The target is a GNAT family acetyltransferase from Paucilactobacillus hokkaidonensis. The site on it combines a helical face carrying aromatic, aliphatic and lysine side chains, an exposed strand, and loops rich in charged residues.

Target sequence: MEIRKVNLKTDLSDISLVYAKSWKHAYARIIPAQYLNELVGDKWISILSKSDREMLVLDNEGQSVGVVTFGVARDSEYSSEGELMSIYLLPEYIHKGYGTKLLKKAEIRLVELGYATIYLWVLAANNSGRNFYKQQGFHVAGNQREIEIGGSNLTEIRYIKNL

The binder was a nanobody (VHH) that began as: QVQLQESGGGLVQTGGSLRLSCKASGRTSGIYAMAWSRQAPGKQREFVASISLIFDILYYSGSVKGRFTVSRDNAKETVYLQMNDLKPEDSAVYYCAANDRPSYTDNTKYYQYWGRGTQVTVSS

Predicted starting complex, target first:
Amino acid sequence: MEIRKVNLKTDLSDISLVYAKSWKHAYARIIPAQYLNELVGDKWISILSKSDREMLVLDNEGQSVGVVTFGVARDSEYSSEGELMSIYLLPEYIHKGYGTKLLKKAEIRLVELGYATIYLWVLAANNSGRNFYKQQGFHVAGNQREIEIGGSNLTEIRYIKNL
Amino acid sequence: QVQLQESGGGLVQTGGSLRLSCKASGRTSGIYAMAWSRQAPGKQREFVASISLIFDILYYSGSVKGRFTVSRDNAKETVYLQMNDLKPEDSAVYYCAANDRPSYTDNTKYYQYWGRGTQVTVSS
């Protein structure tokens, strides 16, 4: 197992599958099942190929089984902060400390890029994700927003961490 | 290389409804997000609503949530803004915007392509 920079020529199919399987597993009780059941494994490939962000992958013998995505804030209001956009692992790799390792590597890189503060958005109903970020030193920033997925209105909460 | 054309604006009474359309043409296969914004005279352009075309994730500003609905017709490469229960403060030029990145955001600088706009006037 090693954590390395993404290879955009070879990793995108594996990473897209990590996203699809992780959404289906992590959001099974949050996002409507009909929406999740329609997520195909290659749905993220075209998006990821436009790499306006940094990605680190968890490599298991040539297979990318986890990913962390981060970079310049996408929200204009927080443009002085770095954004942690996602951390996902294939379901069989969760609860083994790999999420913590991916996050720590991303934080080191964000410090190298010059950020003193980073933020993320997490679904309010995603208790597992919120607990993970709290354990990693993030705290609730007080901002929230509502989005609609699969016909359901969902709340996202902004978490922030000083590096 | 992407052109956006809004239509459906006009004059309507308070409490009325309008439906705006935004037709995309040109090299549209790489467009992953579309949004509506509006600008009243003397005010800054403000976000109204957005849709991720890949994931069908929608985001509405607080001032229009519950009254406005975004929908799309992929066959016609068209996004719609259904505006109900219109108020005088909704009077503005409404702009369609698009981006080749699949993120929903209220940041108008995020969107690369913009239409010319369509006027909506709500009389009391």
């Amino acid at each position: 197992m090693e954590i390395r920079k993404v290879n955009l020529k070879t990793d995108l199919s594996d990473i897209s599958l990590v996203y699809a399987k992780s959404w289906k597993h992590a959001y099974a009780r949050i996002i409507p099942a009909q929406y999740l059941n329609e997520l195909v494994g290659d749905k993220w490939i075209s998006i990821l190929s436009k790499s306006d962000r940094e990605m680190l992958v968890l490599d298991n013998e040539g297979q990318s089984v986890g990913v962390v995505t981060f970079g310049v804030a996408r929200d204009s209001e927080y443009s002085s902060e770095g954004e942690l956009m996602s951390i996902y692992l294939l379901p069989e790799y969760i609860h083994k400390g790999y999420g913590t390792k991916l996050l720590k590597k991303a934080e080191i890189r964000l410090v190298e890029l010059g950020y003193a503060t980073i933020y993320l958005w997490v679904l309010a109903a995603n208790n597992s994700g919120r607990n993970f970020y709290k354990q990693q030193g993030f705290h609730v920033a007080g901002n929230q927003r509502e989005i609609e997925i699969g016909g359901s209105n969902l709340t996202e909460i902004r978490y922030i961490k000083n590096l | 290389q992407v052109q956006l054309q809004e239509s459906g604006g006009g004059l309507v009474q308070t409490g009325g409804s309008l439906r705006l359309s935004c037709k995309a043409s040109g090299r549209t296969s790489g467009i992953y997000a579309m949004a509506w914004s509006r600008q009243a005279p003397g005010k800054q352009r403000e976000f109204v609503a957005s849709i991720s075309l890949i994931f069908d994730i929608l985001y509405y500003s607080g001032s229009v949530k519950g009254r406005f609905t975004v929908s799309r017709d992929n066959a016609k490469e068209t996004v719609y803004l259904q505006m109900n229960d219109l108020k005088p403060e909704d009077s503005a030029v409404y702009y369609c915007a698009a981006n080749d990145r699949p993120s929903y955001t209220d940041n108008t600088k995020y969107y690369q392509y913009w239409g010319r706009g369509t006027q909506v006037t709500v009389s009391s």

All structures and binding outcomes here were predicted by computer, and none was measured. Residues are numbered sequentially along each chain, without an antibody numbering scheme.

At the outset, the binder's CDR2 loop spanned the target's helical face (Lys43, Trp44, Ile47) and strand (Arg145 to Ile149). CDR1 lay against target Ser46 and Lys50, while CDR3 reached the loops as well as the helix and strand. Each candidate was made from the working design, the best up to that point, and compared with it.

## Candidate 1

Swapping binder Ile57 to Thr, Tyr59 to Phe and Asp100 to Asn made predicted affinity much lower. Ile57 had rested against target Ile147 and Ile149, and Tyr59 against target Arg145, while Asp100 had only grazed target Lys50. The candidate could not be placed reliably, so its contacts were unknown. A small, polar threonine may have suited the two isoleucines poorly, but no swap was tested alone.

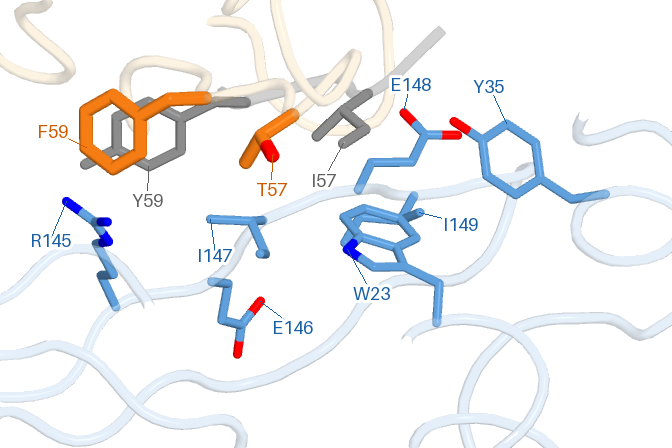
Ile57 to Thr and Tyr59 to Phe near target Arg145, Ile147 and Ile149, with old side chains gray, new ones orange and target residues blue. Each close-up shows one of several predicted models, with close polar atoms joined by dashes; the text goes by what most predictions agree on, which may be fewer bonds.

## Candidate 2

With Tyr32 to Leu in CDR1 and Ser103 to Asp in CDR3, the nanobody was predicted to bind much more tightly. Ser103 had hardly reached target Arg74, whereas Asp103 lay against it and formed salt bridges with both it and target Arg53, despite the nearby negative charge of target Asp52. Leu32 only brushed target Ser46 and Lys50, where the tyrosine had packed. The new charge pairing may have helped in this setting, as may the smaller residue at 32. Both swaps entered the working design.

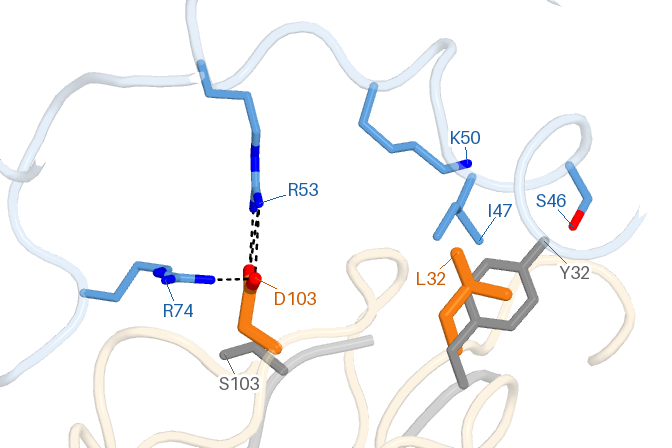
Tyr32 to Leu and Ser103 to Asp, with target Ser46, Lys50, Arg53 and Arg74.

## Candidate 3

Predicted affinity was much lower after Tyr59 to Phe and Asp100 to Tyr. Without its hydroxyl, the ring at 59 stayed against target Arg145 but left target Ile147, and binder Tyr104 lost its own contact with that arginine. Position 100 remained at the fringe of target Lys50. Looser packing along the strand could have contributed, or the bulky Tyr100 could have disturbed CDR3.

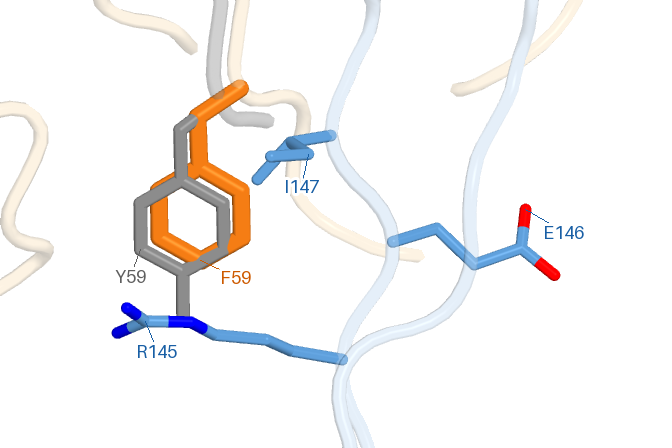
Tyr59 to Phe beside target Arg145, Glu146 and Ile147.

## Candidate 4

A single CDR2 swap, Phe55 to Tyr, gave a candidate predicted to bind much more weakly. The tyrosine preserved the backbone hydrogen bond to target Tyr35 and the packing against target Trp44 and Ile47. It even added a contact with target Trp23 and a hydrogen bond to Trp44, so the contacts did not explain the loss. One possibility is that stripping water from a hydroxyl in this hydrophobic patch cost more than the new bond repaid.

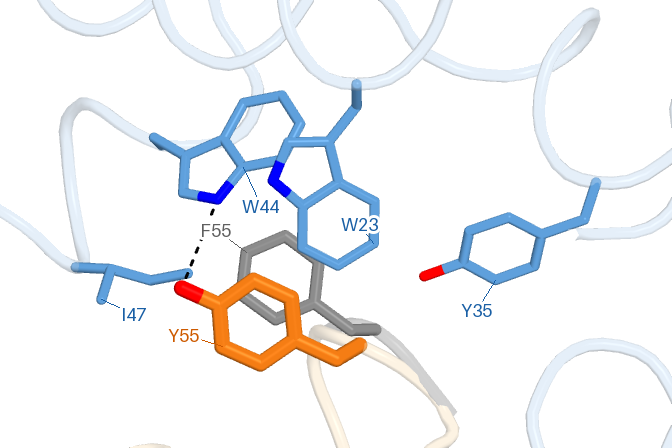
Phe55 to Tyr among target Trp23, Tyr35, Trp44 and Ile47.

## Candidate 5

Leu58 to Asp, together with Asn107 to Ser, lowered predicted affinity sharply. Leu58 had paired its backbone with target Glu148 and leaned on that residue. Asn107 had hydrogen-bonded to the backbone of target Arg74 and touched target Ser76. No dependable model of the new complex emerged, so repulsion between Asp58 and the glutamate was only a plausible guess.

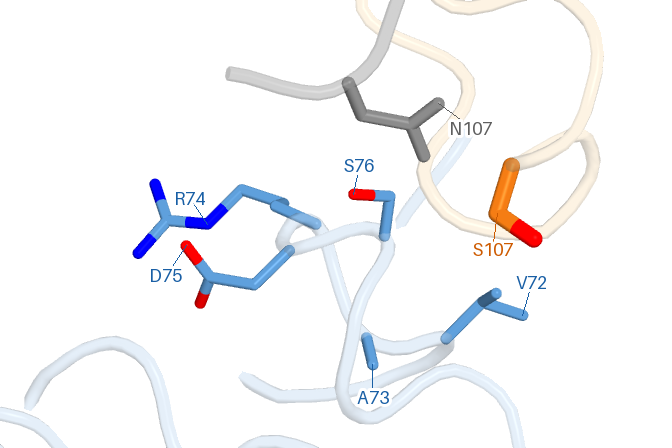
Asn107 to Ser, laid onto the earlier design's pose, near target Arg74, Asp75 and Ser76.

## Candidate 6

This candidate combined Ile57 to Leu, Leu58 to Phe and Thr105 to Ser, and was predicted to bind more weakly. Positions 58 and 105 kept their contacts, but Leu57 held only target Ile149 and let go of target Ile147. Binder Tyr104 also lost that isoleucine, along with its hydrogen bond to target Glu156. Gains elsewhere, including a hydrogen bond from binder Tyr60 to target Glu148, apparently did not compensate.

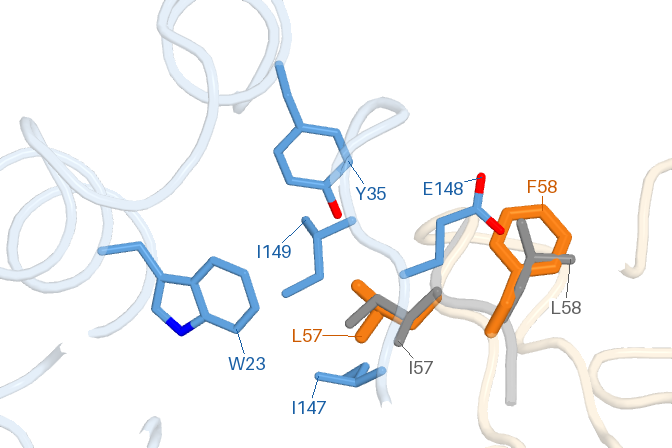
Ile57 to Leu and Leu58 to Phe along target Ile147, Glu148 and Ile149.

## Candidate 7

Leu32 to Gln, Leu58 to Gly and Asp106 to Ala left predicted affinity about the same. Gly58 lost the side-chain contact with target Glu148 yet retained the backbone hydrogen bond, which needs no side chain. Ala106 removed a negative charge from beside target Asp75, and Gln32 stayed peripheral. Binder Tyr60 gained hydrogen bonds to the strand while Tyr104 lost contacts, so gains and losses may have cancelled. The swaps were not kept.

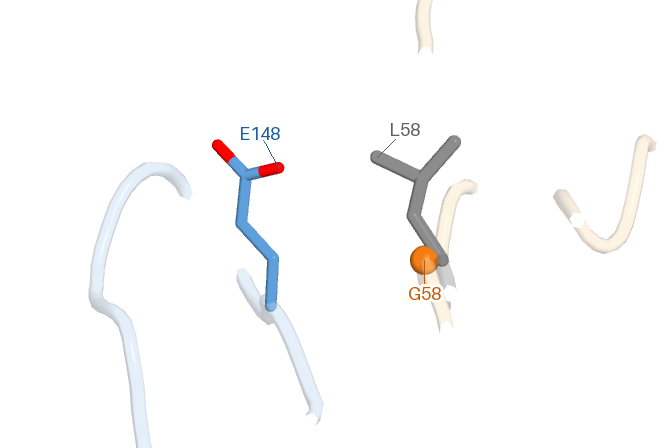
Leu58 to Gly next to target Glu148.

## Candidate 8

When Phe55 to Tyr was paired with Ile57 to Gly, predicted affinity was far lower. Glycine gave up the packing against target Ile147 and Ile149, and Tyr55 moved from target Trp44 and Ile47 toward target Trp23 and Ile147. The nanobody shifted, and its Ile54 lost a backbone hydrogen bond to target Lys43, which formed a salt bridge with binder Asp56. The pair seemed to have unseated CDR2 from its hydrophobic footing.

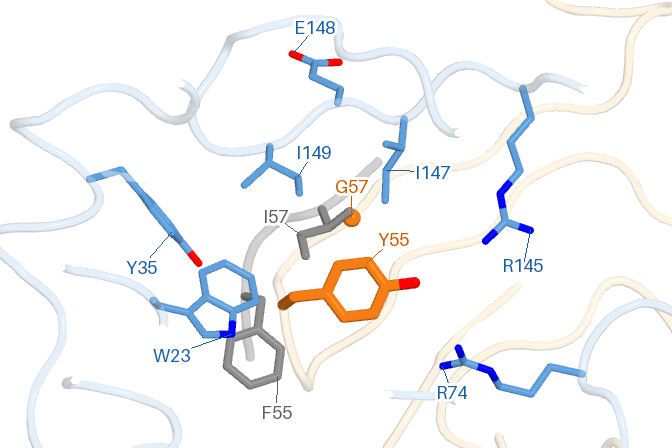
Phe55 to Tyr and Ile57 to Gly, with target Trp23, Tyr35, Ile147 and Ile149.

## Candidate 9

The nanobody carrying Leu32 to Tyr and Asp103 to Lys was predicted to bind far more weakly. Its position on the target was too uncertain for contacts to be read. Asp103 had paired with target Arg53 and Arg74, and a lysine would probably be repelled by both. The return of tyrosine at 32 may also have played a part.

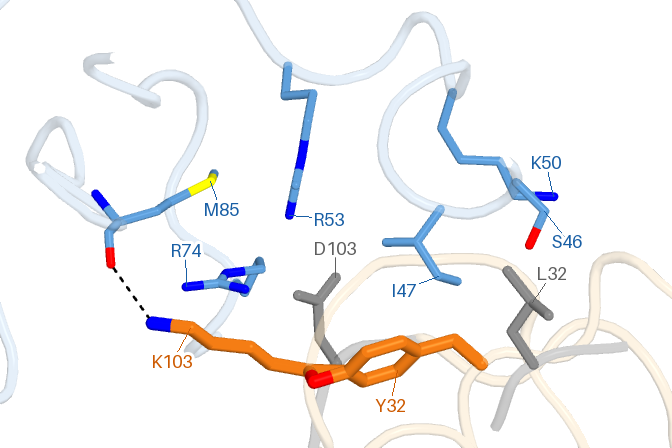
Asp103 to Lys and Leu32 to Tyr, with target Ser46, Lys50, Arg53 and Arg74.

## Candidate 10

Much lower predicted affinity followed Ile54 to Gly, Asp56 to Glu and Asp103 to Thr. Gly54 lost both the packing and the backbone hydrogen bond with target Lys43, and Thr103 could form neither of the arginine salt bridges. Position 56 was marginal before and after. Two separate parts of the interface loosened at once, and their shares in the loss could not be separated.

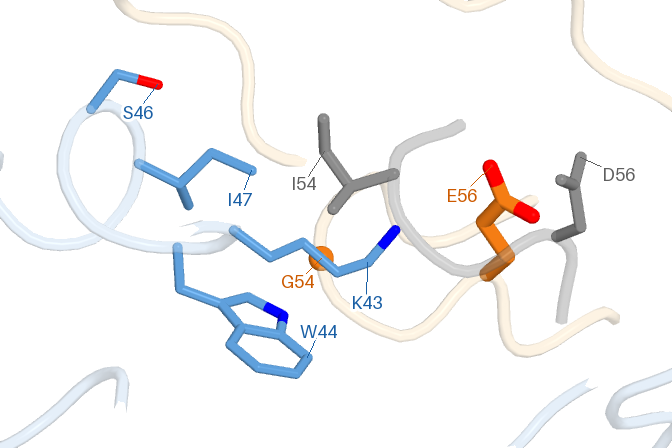
Ile54 to Gly and Asp56 to Glu, with target Lys43, Trp44 and Ile47.

## Candidate 11

Changing Leu58 to Ala and Tyr59 to Glu produced a large drop in predicted affinity. The old side chains had covered target Glu148, Arg145 and Ile147, and no trustworthy arrangement was found for the new ones. Since even glycine had been tolerated at 58 alongside other swaps, the likelier cause was a charge replacing the ring at 59, though this was not isolated.

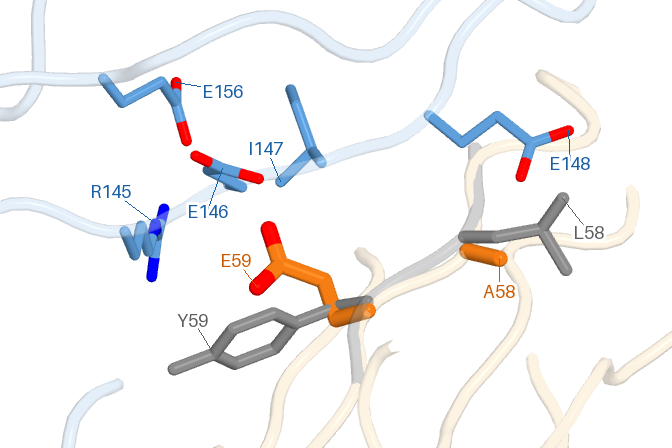
Tyr59 to Glu and Leu58 to Ala, laid onto the earlier design's pose, along target Arg145 to Glu148.

## Candidate 12

Pro102 to Tyr, alone in CDR3, made predicted affinity higher. The proline had sat against target Ile47, but the tyrosine lay against target Arg74, and an aromatic ring is a good partner for arginine's flat, charged end. Its neighbours rearranged too. Binder Asp103 took over the contact with target Ile47, Tyr104 left the strand to hydrogen-bond with target Asp75, and Asp106 paired its backbone with that of target Arg74. The gain probably reflected this wider reseating of CDR3, and Tyr102 joined the working design.

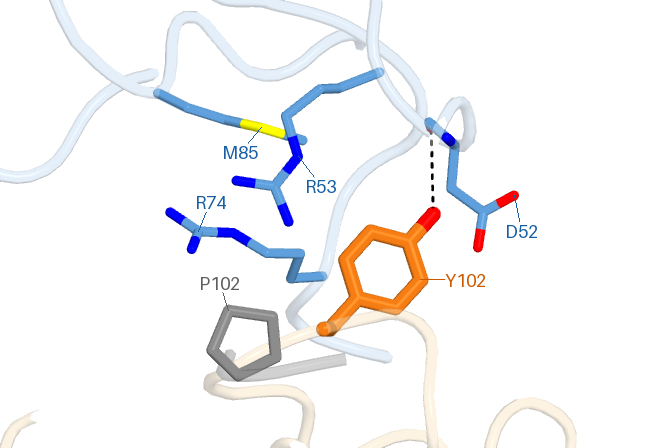
Pro102 to Tyr, with the old binder laid onto the new pose, near target Asp52, Arg53 and Arg74.

## Candidate 13

Predicted affinity was essentially unchanged by Tyr59 to Val and Asp106 to Asn. Valine still touched target Ile147 but no longer reached target Arg145. Asn106 kept the aspartate's hydrogen bonds, added one to target Glu77 and removed the like charge beside target Asp75. Meanwhile binder Asp103 lost its salt bridge to target Arg74. These effects may have balanced, and the working design stayed as it was.

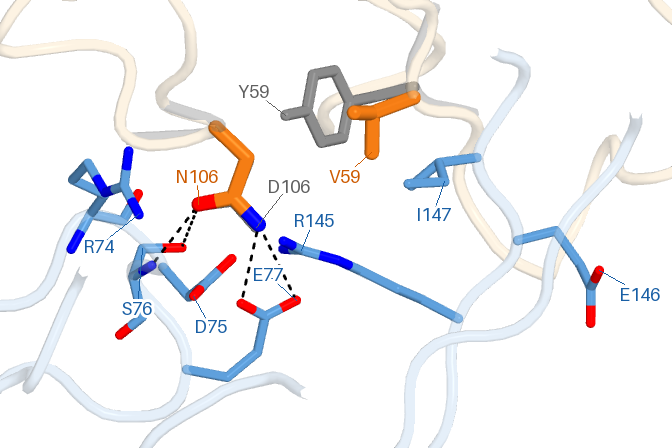
Asp106 to Asn and Tyr59 to Val, with target Arg74 to Glu77 and Arg145 to Ile147.

## Candidate 14

After Tyr104 to Gly, the nanobody was predicted to bind more weakly. The tyrosine had rested on target Arg74 and hydrogen-bonded to target Asp75, while glycine made no lasting contact. The arginine also lost its salt bridge with binder Asp103 and its backbone bond with binder Asp106. This suggested that Tyr104 both engaged the target and steadied the surrounding loop.

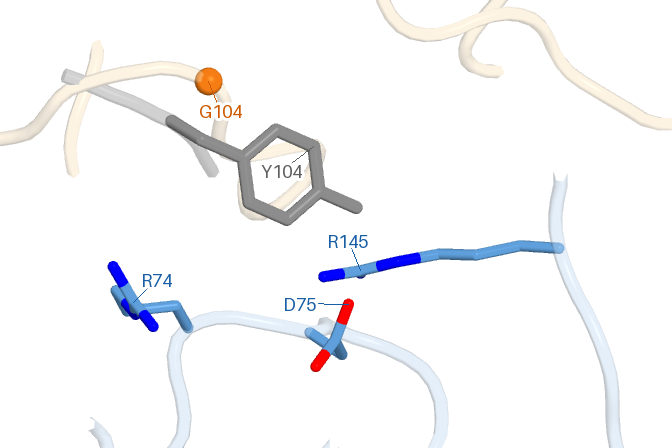
Tyr104 to Gly near target Arg74, Asp75 and Arg145.

## Candidate 15

Gly30 to Asp, Phe55 to Leu and Leu58 to Ile together gave higher predicted affinity. Gly30 had scarcely met target Lys50, but Asp30 packed against it and made a salt bridge and a backbone hydrogen bond. Leu55 and Ile58 reproduced their predecessors' contacts, and binder Tyr60 gained a hydrogen bond to target Glu148. The new charge pair was the most visible explanation, although a better hydrophobic fit could also have mattered. All three swaps were carried forward.

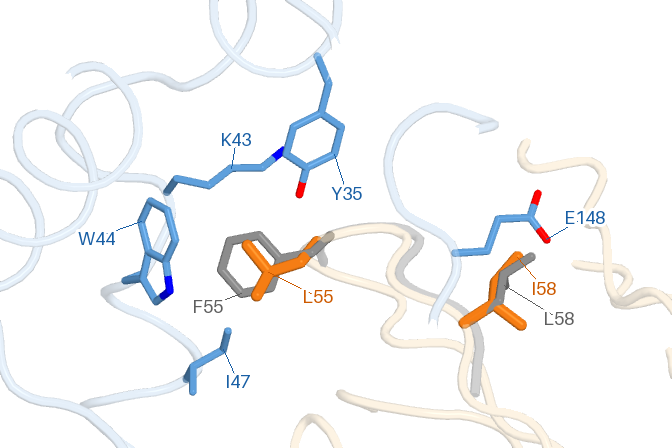
Phe55 to Leu and Leu58 to Ile, with target Tyr35, Lys43, Trp44, Ile47 and Glu148.

## Candidate 16

Returning Asp103 to Ser made no appreciable difference to predicted affinity. Serine kept the contact with target Ile47 but lost the salt bridge to target Arg53. Target Asp52 lost a salt bridge with binder Arg101 and gained a contact with binder Tyr102. With two tyrosines now against target Arg74, a negative charge at 103 may have become dispensable. The working design retained Asp103.

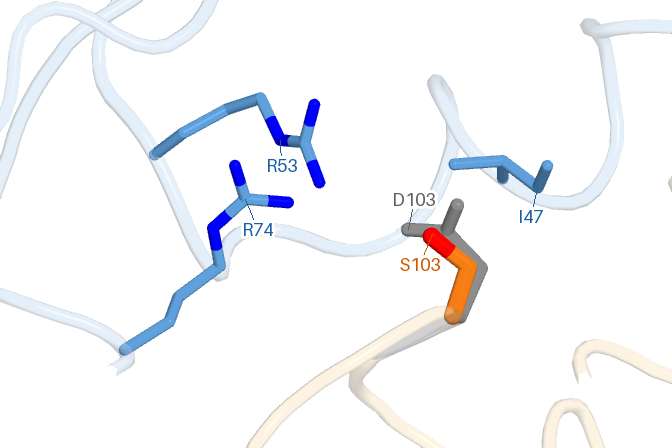
Asp103 to Ser beside target Ile47, Arg53 and Arg74.

## What the target wants

The best design overall was candidate 15, predicted to bind much more tightly than the starting nanobody. It carried Gly30 to Asp, Tyr32 to Leu, Phe55 to Leu, Leu58 to Ile, Pro102 to Tyr and Ser103 to Asp.

Final sequence: QVQLQESGGGLVQTGGSLRLSCKASGRTSDILAMAWSRQAPGKQREFVASISLILDIIYYSGSVKGRFTVSRDNAKETVYLQMNDLKPEDSAVYYCAANDRYDYTDNTKYYQYWGRGTQVTVSS

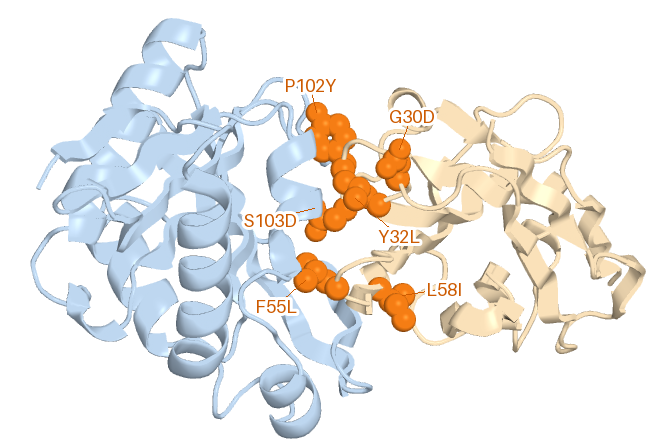
The whole final complex, with the target pale blue, the binder pale orange and side chains that differ from the start as orange spheres.

In CDR2, the predictions favored hydrophobic side chains: Ile54 and Leu or Phe at 55 against the target's helical face, and Ile57 against target Trp23 and Ile149. Position 58 held target Glu148 through its backbone and allowed some variety, while Tyr or Val at 59 covered target Ile147.

In CDR3, they favored tyrosines at 102 and 104 around target Arg74, supported by hydrogen bonds from 105 and 106 to the same target loop. Asp suited 103, with Ser doing equally well in the final setting. In CDR1, the preferred combination was Asp30 and Leu32 beside target Lys50, though each arrived with other swaps.

The clearest things to avoid were tyrosine at 55 and glycine at 104, each of which lowered predicted affinity alone. Combined swaps also argued, less directly, against shrinking 54 or 57, placing acids at 58 or 59, and putting lysine at 103 near the target's arginines.